# Shaping an antibody against a BolA family regulator

The target is a BolA family transcriptional regulator from Pseudomonadota.

Target sequence: MMEPDAIRALLQTGLNEADVEVVGDGRHFQARIVTPDFEGIPLLRRHRMVYDLLQTHIDGDVLHAISMRTLTPAQAAAEQD

Starting antibody Fv: VH: QVQLVQSGAEVKKPGSSVKVSCKASGGLLAIYTISWVRQAPGQGLEWMGWILSLFDVPNYAQKFQGRVIITADESSNTAYMELNSLKSEDTAVYYCAKTMQPDGDEIVYDFDGPLDIWGQGTMVTVSS VL: DIVLTQTPLSLPVSLGDQASISCRSSQSVLEYKGNSYLHWYLQKPGQSPKLLIYKASKRFSGVPDRFSGSGSGTDFTLKISRVEAEDLGVYFCSQVSESLRITFGAGTKLELK

In silico complex, binder last:
């Protein structure tokens, strides 16, 4: 089973200057990821980038569901308003 | 509203292959998990496998491993199921169906949900 | 593989009758946050299957409230309080396993006496 903290660490290591929050229960996860690496990147390509980082470490486990909020720092700042 | 439209009926000889298409309209195939399910005449439903096209990772039922290839093409918004080495027992209606997504604004990649939208089915007949 | 056994295989009714269809699983059906991953589909003659009930008891959008589902573990039931002509067809139960593999019951044909 993947733990939320393990997912968070993978994403923080794989993305530059990332602010990552993950909640979940080993099968169903919600992630919020803020990184400048998403600048100029369309939404579904951001999701593919995230999944690719997770794919290398989910061998032997089965992911049942994931949702992702993938934001640039500017987008994250705009949400605070 | 999302619809899945499948390619037309096919008649095949034993030993050949068939490739059935499943085109999504009213939605973006890339975010769907698409299953393939078949039904032989007068029989029940048999799951063959699924794919999530964005991640290009299929999962196959053990019975079909090695004979079935499930793919997706984001540019045409279409999923495909290819079944090789056809036998008369493969005569069936082949359905594509998508996994239901939860309500809400966020995209949820859900692999364990029910099948909420089904294509119209494609009859494949395998005869000598 | 998880085997789903439906009873009865054929259920003759008169319109207005109550109907009850059983689905028994060879192993406990996957449960997550109190929801059993056991679903019901209706296939009317000449049509594709349609989702009716999901996660044992939740009605899909547009499904009338005369349909209800219940059960947990290995035993599940679909009930129709007053059968209408549009309800005739074959009912399938289905489960999604821990490994995301899908199986179906053999079906229950709801038909007029």
């Amino acid at each position: 089973m993947m733990e939320p903290d393990a997912i968070r660490a993978l994403l923080q290591t794989g993305l530059n200057e990332a602010d990552v929050e993950v909640v979940g229960d080993g099968r169903h996860f919600q992630a919020r990821i803020v990184t400048p690496d998403f600048e100029g990147i369309p939404l579904l390509r951001r999701h593919r980038m995230v999944y690719d980082l997770l794919q290398t470490h989910i061998d032997g486990d089965v992911l049942h569901a994931i949702s992702m909020r993938t934001l640039t720092p500017a987008q994250a700042a705009a949400e605070q308003d | 509203q999302v619809q899945l439209v499948q390619s037309g009926a096919e008649v095949k000889k034993p030993g050949s292959s068939v490739k059935v298409s499943c085109k999504a309209s009213g939605g973006l195939l890339a975010i769907y998990t698409i299953s393939w399910v078949r039904q032989a005449p007068g029989q029940g439903l048999e799951w063959m496998g699924w794919i999530l096209s964005l991640f290009d990772v299929p999962n196959y039922a053990q019975k079909f491993q090695g004979r079935v290839i499930i793919t997706a093409d984001e540019s045409s918004n279409t999923a495909y199921m290819e079944l090789n080495s056809l036998k008369s027992e493969d005569t069936a209606v082949y359905y594509c169906a998508k996994t239901m997504q939860p309500d809400g604004d966020e995209i949820v990649y859900d692999f364990d949900g029910p099948l909420d939208i089904w294509g119209q089915g494609t009859m494949v007949t395998v005869s000598s | 593989d998880i085997v789903l056994t439906q009873t009865p295989l054929s259920l003759p009714v008169s319109l207005g009758d109550q109907a009850s269809i059983s689905c028994r699983s060879s192993q406990s059906v996957l449960e997550y946050k109190g929801n059993s991953y056991l679903h019901w589909y209706l296939q009317k003659p000449g049509q594709s299957p349609k989702l009716l009930i999901y996660k044992a008891s939740k009605r899909f959008s547009g499904v009338p409230d005369r349909f209800s589902g219940s059960g947990s573990g290995t035993d599940f039931t679909l009930k129709i309080s007053r059968v209408e002509a549009e309800d005739l067809g074959v009912y399938f139960c289905s489960q999604v396993s821990e490994s995301l593999r899908i199986t179906f019951g053999a079906g229950t044909k709801l038909e007029l006496k």

All structures and outcomes here come from computation, and none has been measured.

## The L44 helix and the R27 and H64 loops

The first step is H:A30V/L:K58N (H: and L: mark the antibody's heavy and light chains, each numbered sequentially; target residues have no prefix). H:A30, in CDR-H1, only grazes L44, while L:K58, in CDR-L2, has no lasting contact with the target.

The pair is predicted to improve binding and becomes the reference, the design that subsequent replacements build on. H:V30 still just grazes L44, and L:N58 stays out of contact. Elsewhere, hydrogen bonds from the H:L54 backbone to R48 and from L:Y32 to D25 disappear, as does the contact of H:I107 with H47. These changes do not explain the gain.

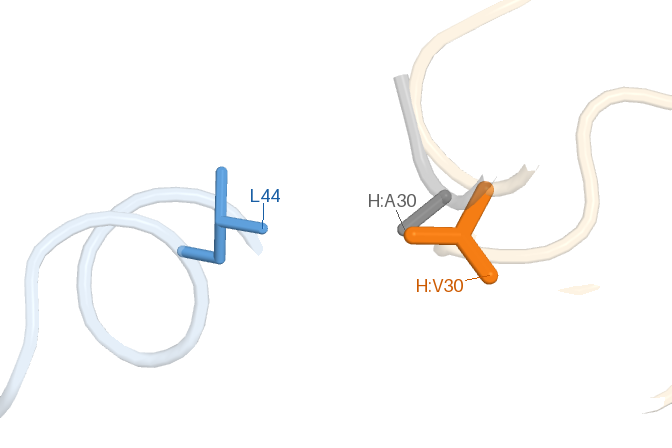
H:A30V beside L44, with the old side chain in gray, the new one in orange and the target in blue. Here and below, any dashes link polar atoms that lie close in one sampled model; the text counts only contacts that most of the models share.

Next comes L:E98D/L:L100P in CDR-L3. L:E98 lies against R27, forms a salt bridge with it and makes a backbone hydrogen bond to H64. L:L100 rests against H64.

This variant is a far poorer predicted binder, and the reference stands. L:D98 keeps the salt bridge and a hydrogen bond to H64, but the packing against both target residues is gone. Added heavy-chain contacts with H47, R48 and S67 do not compensate, which suggests that these loops need a close fit as well as a matching charge.

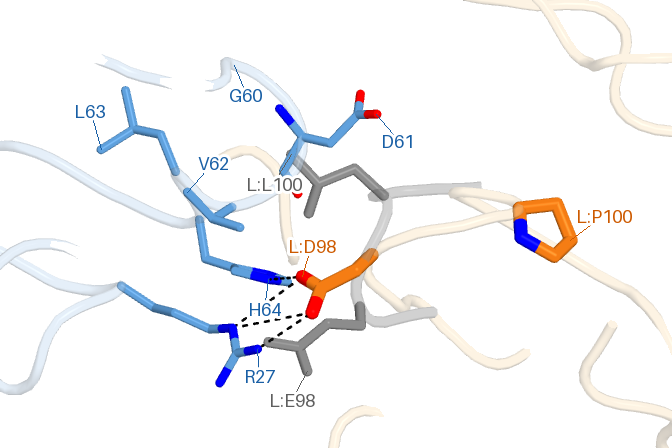
L:E98D/L:L100P with R27 and the target loop from G60 to H64.

H:L54W/L:S97Y introduces two large aromatic rings. H:L54, in CDR-H2, sits against L44, and L:S97, in CDR-L3, brushes H64.

The replacements are predicted to destabilize the complex severely and are dropped. No reliable binding arrangement emerges, so there are no new contacts to interpret. Either ring might crowd the interface.

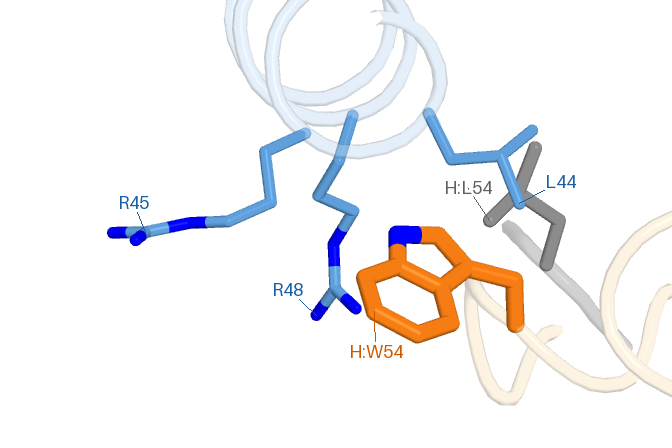
H:L54W near L44, R45 and R48.

## Around H47, H28 and the I66 strand

H:Y109F/L:Y37L changes two tyrosines. H:Y109, in CDR-H3, nestles against H47 and I66, hydrogen-bonds to H47 and pairs its backbone with that of I66. L:Y37, in CDR-L1, hydrogen-bonds to H28.

The variant underperforms badly in silico and is set aside. It cannot be placed on the target with confidence. Both replacements remove a hydroxyl that can bond to a histidine, a plausible cost, though this step cannot separate their effects.

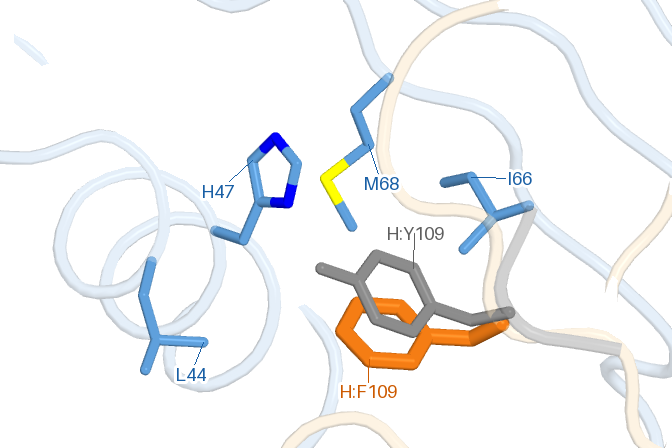
H:Y109F among L44, H47, I66 and M68.

H:D112N/L:E98S neutralizes two acidic side chains. H:D112, in CDR-H3, hydrogen-bonds to H28 and leans on H64, while L:E98 supplies the salt bridge to R27.

This step is expected to reduce affinity, so the reference is unchanged. H:N112 still meets H64 and now hydrogen-bonds to it instead of H28. L:S98 keeps the backbone bond to H64 but lets go of R27. Losing the links to R27 and H28 probably outweighs the return of the bond between H:L54 and R48.

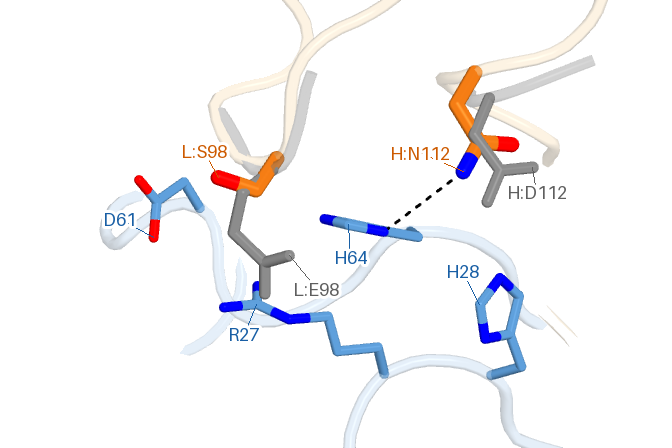
H:D112N/L:E98S with R27, H28, D61 and H64.

In H:I107V/L:Y32N, both side chains shrink. H:I107, in CDR-H3, skims L43, L44, H47 and the strand from I66 to M68. L:Y32, in CDR-L1, lies against H28.

The result is a poorer predicted binder and is not kept. H:V107 skims only the strand, while L:N32 stays against H28 and gains hydrogen bonds to it and D25. Such bonds compete with water, so they may not repay the loss of an aromatic ring and some hydrophobic reach.

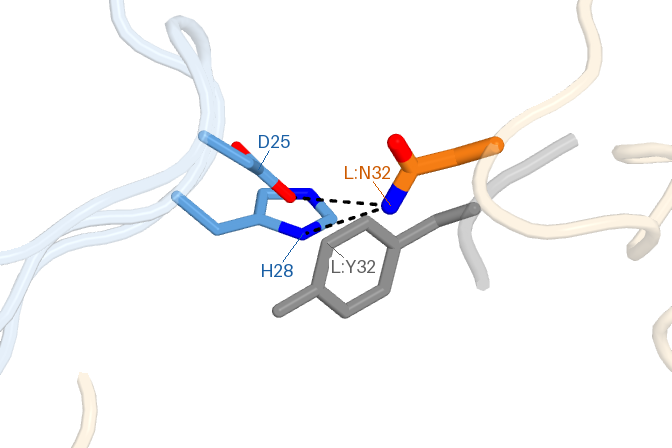
L:Y32N beside D25 and H28.

H:L54F/H:Y109G puts a ring in place of the leucine touching L44 and removes the tyrosine side chain that meets H47 and I66.

Together they are predicted to impair binding greatly, and neither is retained. The complex has no dependable modelled structure. Glycine would leave a gap at H47 and could loosen the backbone that pairs with I66, although extra bulk at H:54 may also contribute.

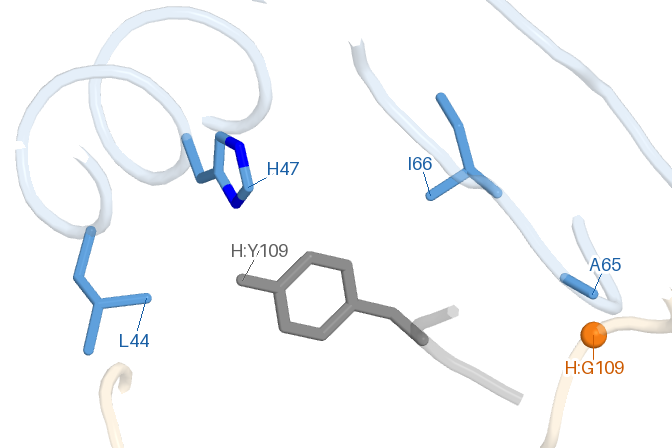
H:Y109G laid onto the reference's pose, with L44, H47, A65 and I66.

H:I31R/H:Y109H swaps the same tyrosine for a smaller polar ring and places a charge in CDR-H1, where H:I31 makes hydrophobic contact with L44.

A large reduction in affinity is expected, and the reference holds. Again, no trustworthy arrangement is found. Arginine seems a poor partner for leucine, and histidine may not reach as tyrosine does. Phenylalanine, glycine and histidine at H:109 share this outcome, which points to a need for tyrosine, though each comes with a second replacement.

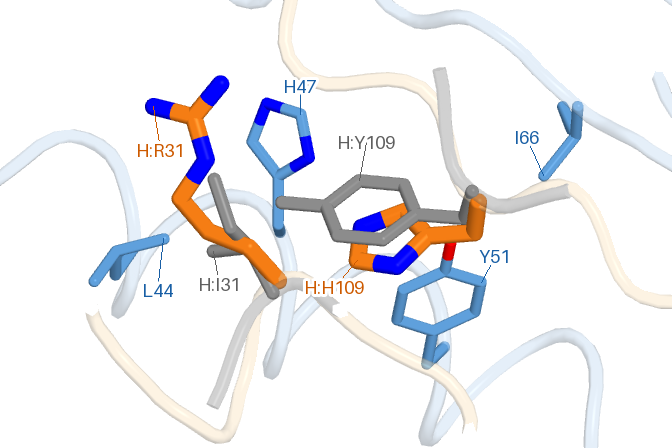
H:I31R/H:Y109H with L44, H47, Y51 and I66.

## Y51 and the stretch from G60 to A65

The next step is H:V57K/H:T99I. H:V57, in CDR-H2, rests against Y51, and H:T99, in CDR-H3, makes no consistent target contact.

This design outperforms the reference in silico and takes its place. H:K57 hydrogen-bonds to Y51 and to the backbone of G60, while H:I99 remains out of contact. H:D110 now meets A65, and H:L54 regains its backbone bond to R48. Lysine's long reach and terminal amine may help, but so might an indirect effect of H:I99 on loop shape.

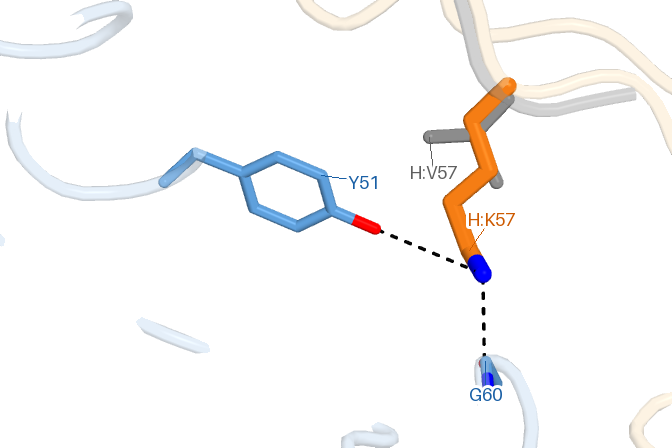
H:V57K with Y51 and G60.

H:F111L/L:L30I alters two neighbors of H64. H:F111, in CDR-H3, sets its ring against that histidine and bonds to it backbone to backbone. L:L30, in CDR-L1, touches it only lightly.

The pair is predicted to destabilize the complex and is discarded. H:L111 preserves the backbone bond but loses the packing, and L:I30 has no steady contact. A flat ring probably covers histidine better than a branched side chain does.

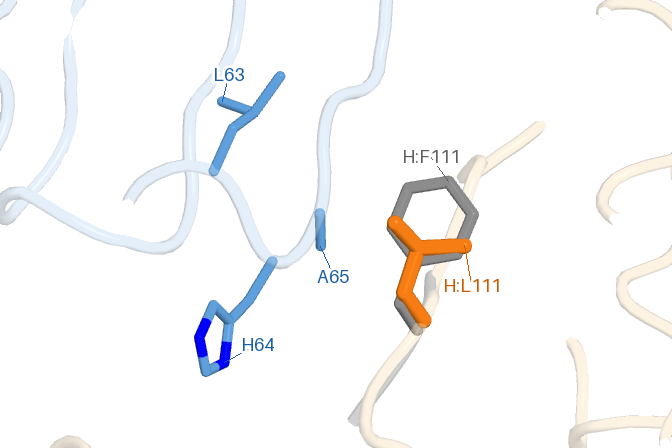
H:F111L beside L63, H64 and A65.

H:F55L/H:F111S removes that same ring from H64, along with the CDR-H2 phenylalanine that lies against R48 and Y51.

In silico, the variant underperforms by a wide margin, leaving the reference in place. H:L55 retains Y51 but loses R48. H:S111 keeps the backbone pairing and adds a hydrogen bond to the H64 backbone, yet no longer covers that residue. H:V30 and H:L54 gain contacts along the helix, while H:Y109 loses its packing with I66 and L:E98 its packing with R27. The missing rings seem to disturb the fit well beyond their own positions.

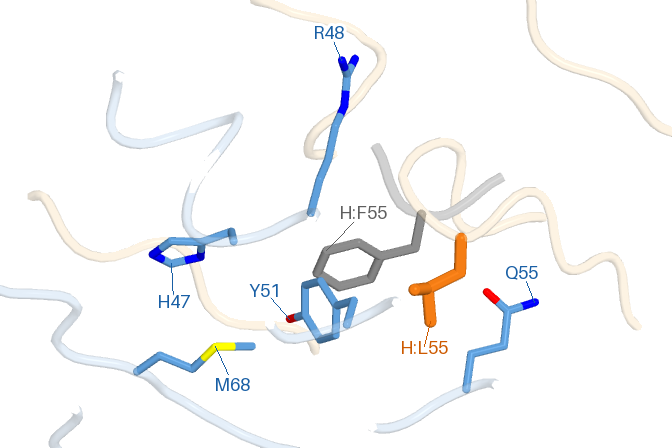
H:F55L among H47, R48, Y51, Q55 and M68.

H:K57T/L:S97D replaces the lysine bonded to Y51 and G60, and the serine at the fringe of H64.

These replacements are predicted to impair binding and are not carried forward. H:T57 hydrogen-bonds to Q55 instead, and L:D97 still only brushes H64. Packing is lost between H:D110 and A65 and between L:E98 and R27. The cause could be threonine's shorter reach, or a new negative charge unsettling the neighboring L:E98.

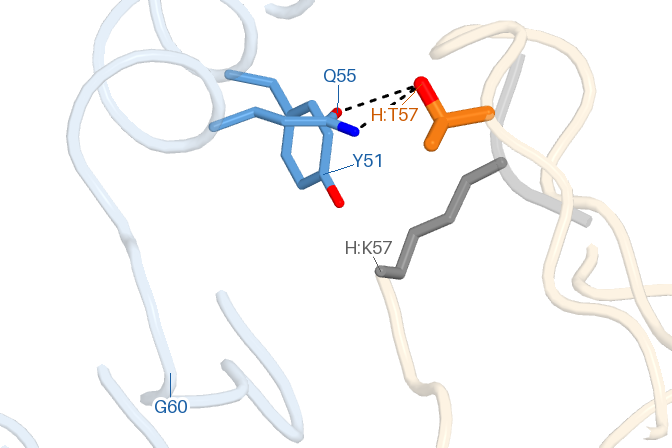
H:K57T with Y51, Q55 and G60.

H:P58T/H:D110T brings in two threonines. H:P58, in CDR-H2, has no persistent target contact, and H:D110, in CDR-H3, sits against A65.

The change is expected to enhance affinity, making this design the reference. H:T58 stays out of contact, H:T110 only grazes H64 and A65, and H:D112 loses a hydrogen bond to H64. However, H:D56 gains a salt bridge with R48. Removing the rigid proline may let CDR-H2 make that pairing, though neither replacement is tested alone.

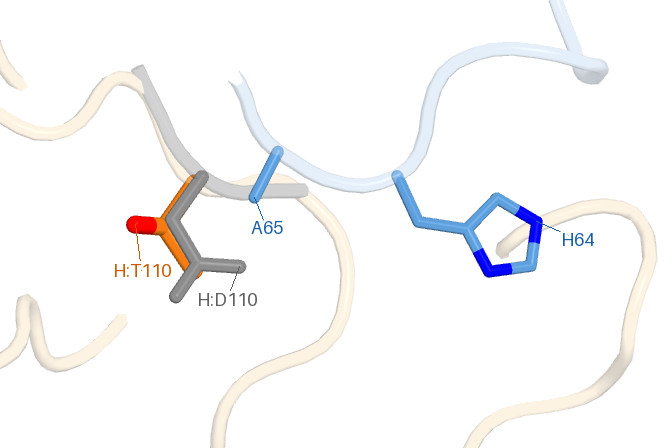
H:D110T beside H64 and A65.

## H28, D61 and the helix face

L:Y37G/L:S99N changes the tyrosine that hydrogen-bonds to H28 and a CDR-L3 serine that rests against D61.

Predicted binding is essentially unchanged, so the reference stays. L:G37 loses contact and L:N99 barely reaches D61, but L:L100 now settles against D61, perhaps compensating. L:Y37 looks dispensable here, which adds to the suspicion that H:Y109F drives the loss seen with H:Y109F/L:Y37L.

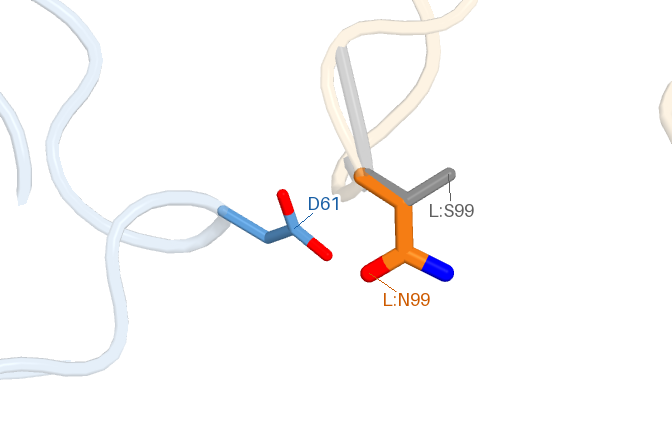
L:S99N next to D61.

H:V30A/H:K57V restores two starting residues. H:V30 grazes L44, while H:K57 lies along Y51 and hydrogen-bonds to the G60 backbone.

The variant performs about the same in silico and does not displace the reference. H:A30 has no steady contact, H:V57 scarcely meets Y51, and the salt bridge from H:D56 to R48 disappears. Neither that bridge nor the G60 bond therefore seems essential, a reason for caution in crediting earlier gains to them.

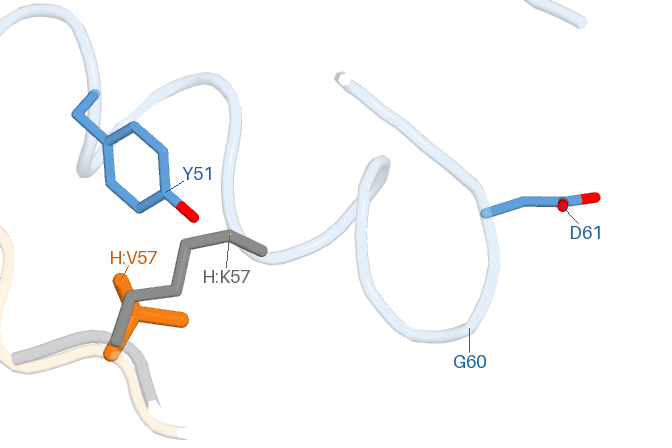
H:K57V with Y51, G60 and D61.

## The interface as a whole

The best design carries H:A30V/H:V57K/H:P58T/H:T99I/H:D110T/L:K58N. It is a far better predicted binder than the starting antibody, and its interface is modelled with confidence.

Final sequence: VH: QVQLVQSGAEVKKPGSSVKVSCKASGGLLVIYTISWVRQAPGQGLEWMGWILSLFDKTNYAQKFQGRVIITADESSNTAYMELNSLKSEDTAVYYCAKIMQPDGDEIVYTFDGPLDIWGQGTMVTVSS VL: DIVLTQTPLSLPVSLGDQASISCRSSQSVLEYKGNSYLHWYLQKPGQSPKLLIYKASNRFSGVPDRFSGSGSGTDFTLKISRVEAEDLGVYFCSQVSESLRITFGAGTKLELK

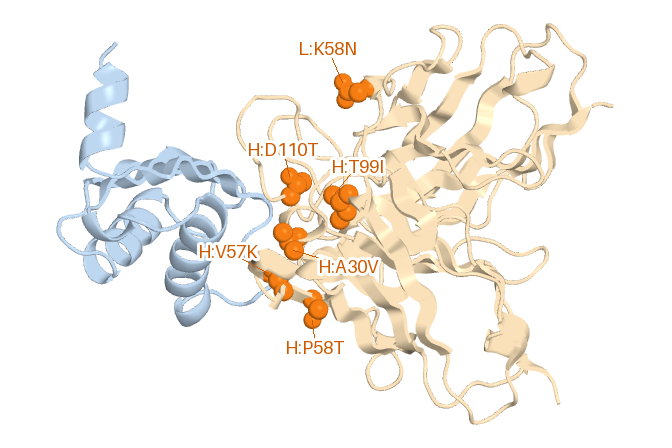
The final complex, with the target in pale blue, the antibody in pale orange and side chains that differ from the start as orange spheres.

The predictions favor a CDR-H3 that pairs its backbone with I66 and H64, with tyrosine at H:109 for H47, an aromatic ring at H:111 for H64 and aspartate at H:112 for H28. Along the helix, they favor medium-sized hydrophobic residues at H:31 and H:54 against L44, and phenylalanine at H:55 against R48 and Y51. On the light chain, they prefer glutamate at L:98 for R27, leucine at L:100 for H64 and tyrosine at L:32 beside H28. Because replacements come in pairs, each preference is an inference.

There appears to be more freedom at H:30, L:37 and L:99, and H:57 accepts lysine or valine. The predicted gains come from changes around a preserved core. What the predictions disfavor is adding bulk or charge beside L44, shortening or neutralizing the partner of R27, and giving up aromatic packing, even in exchange for new hydrogen bonds.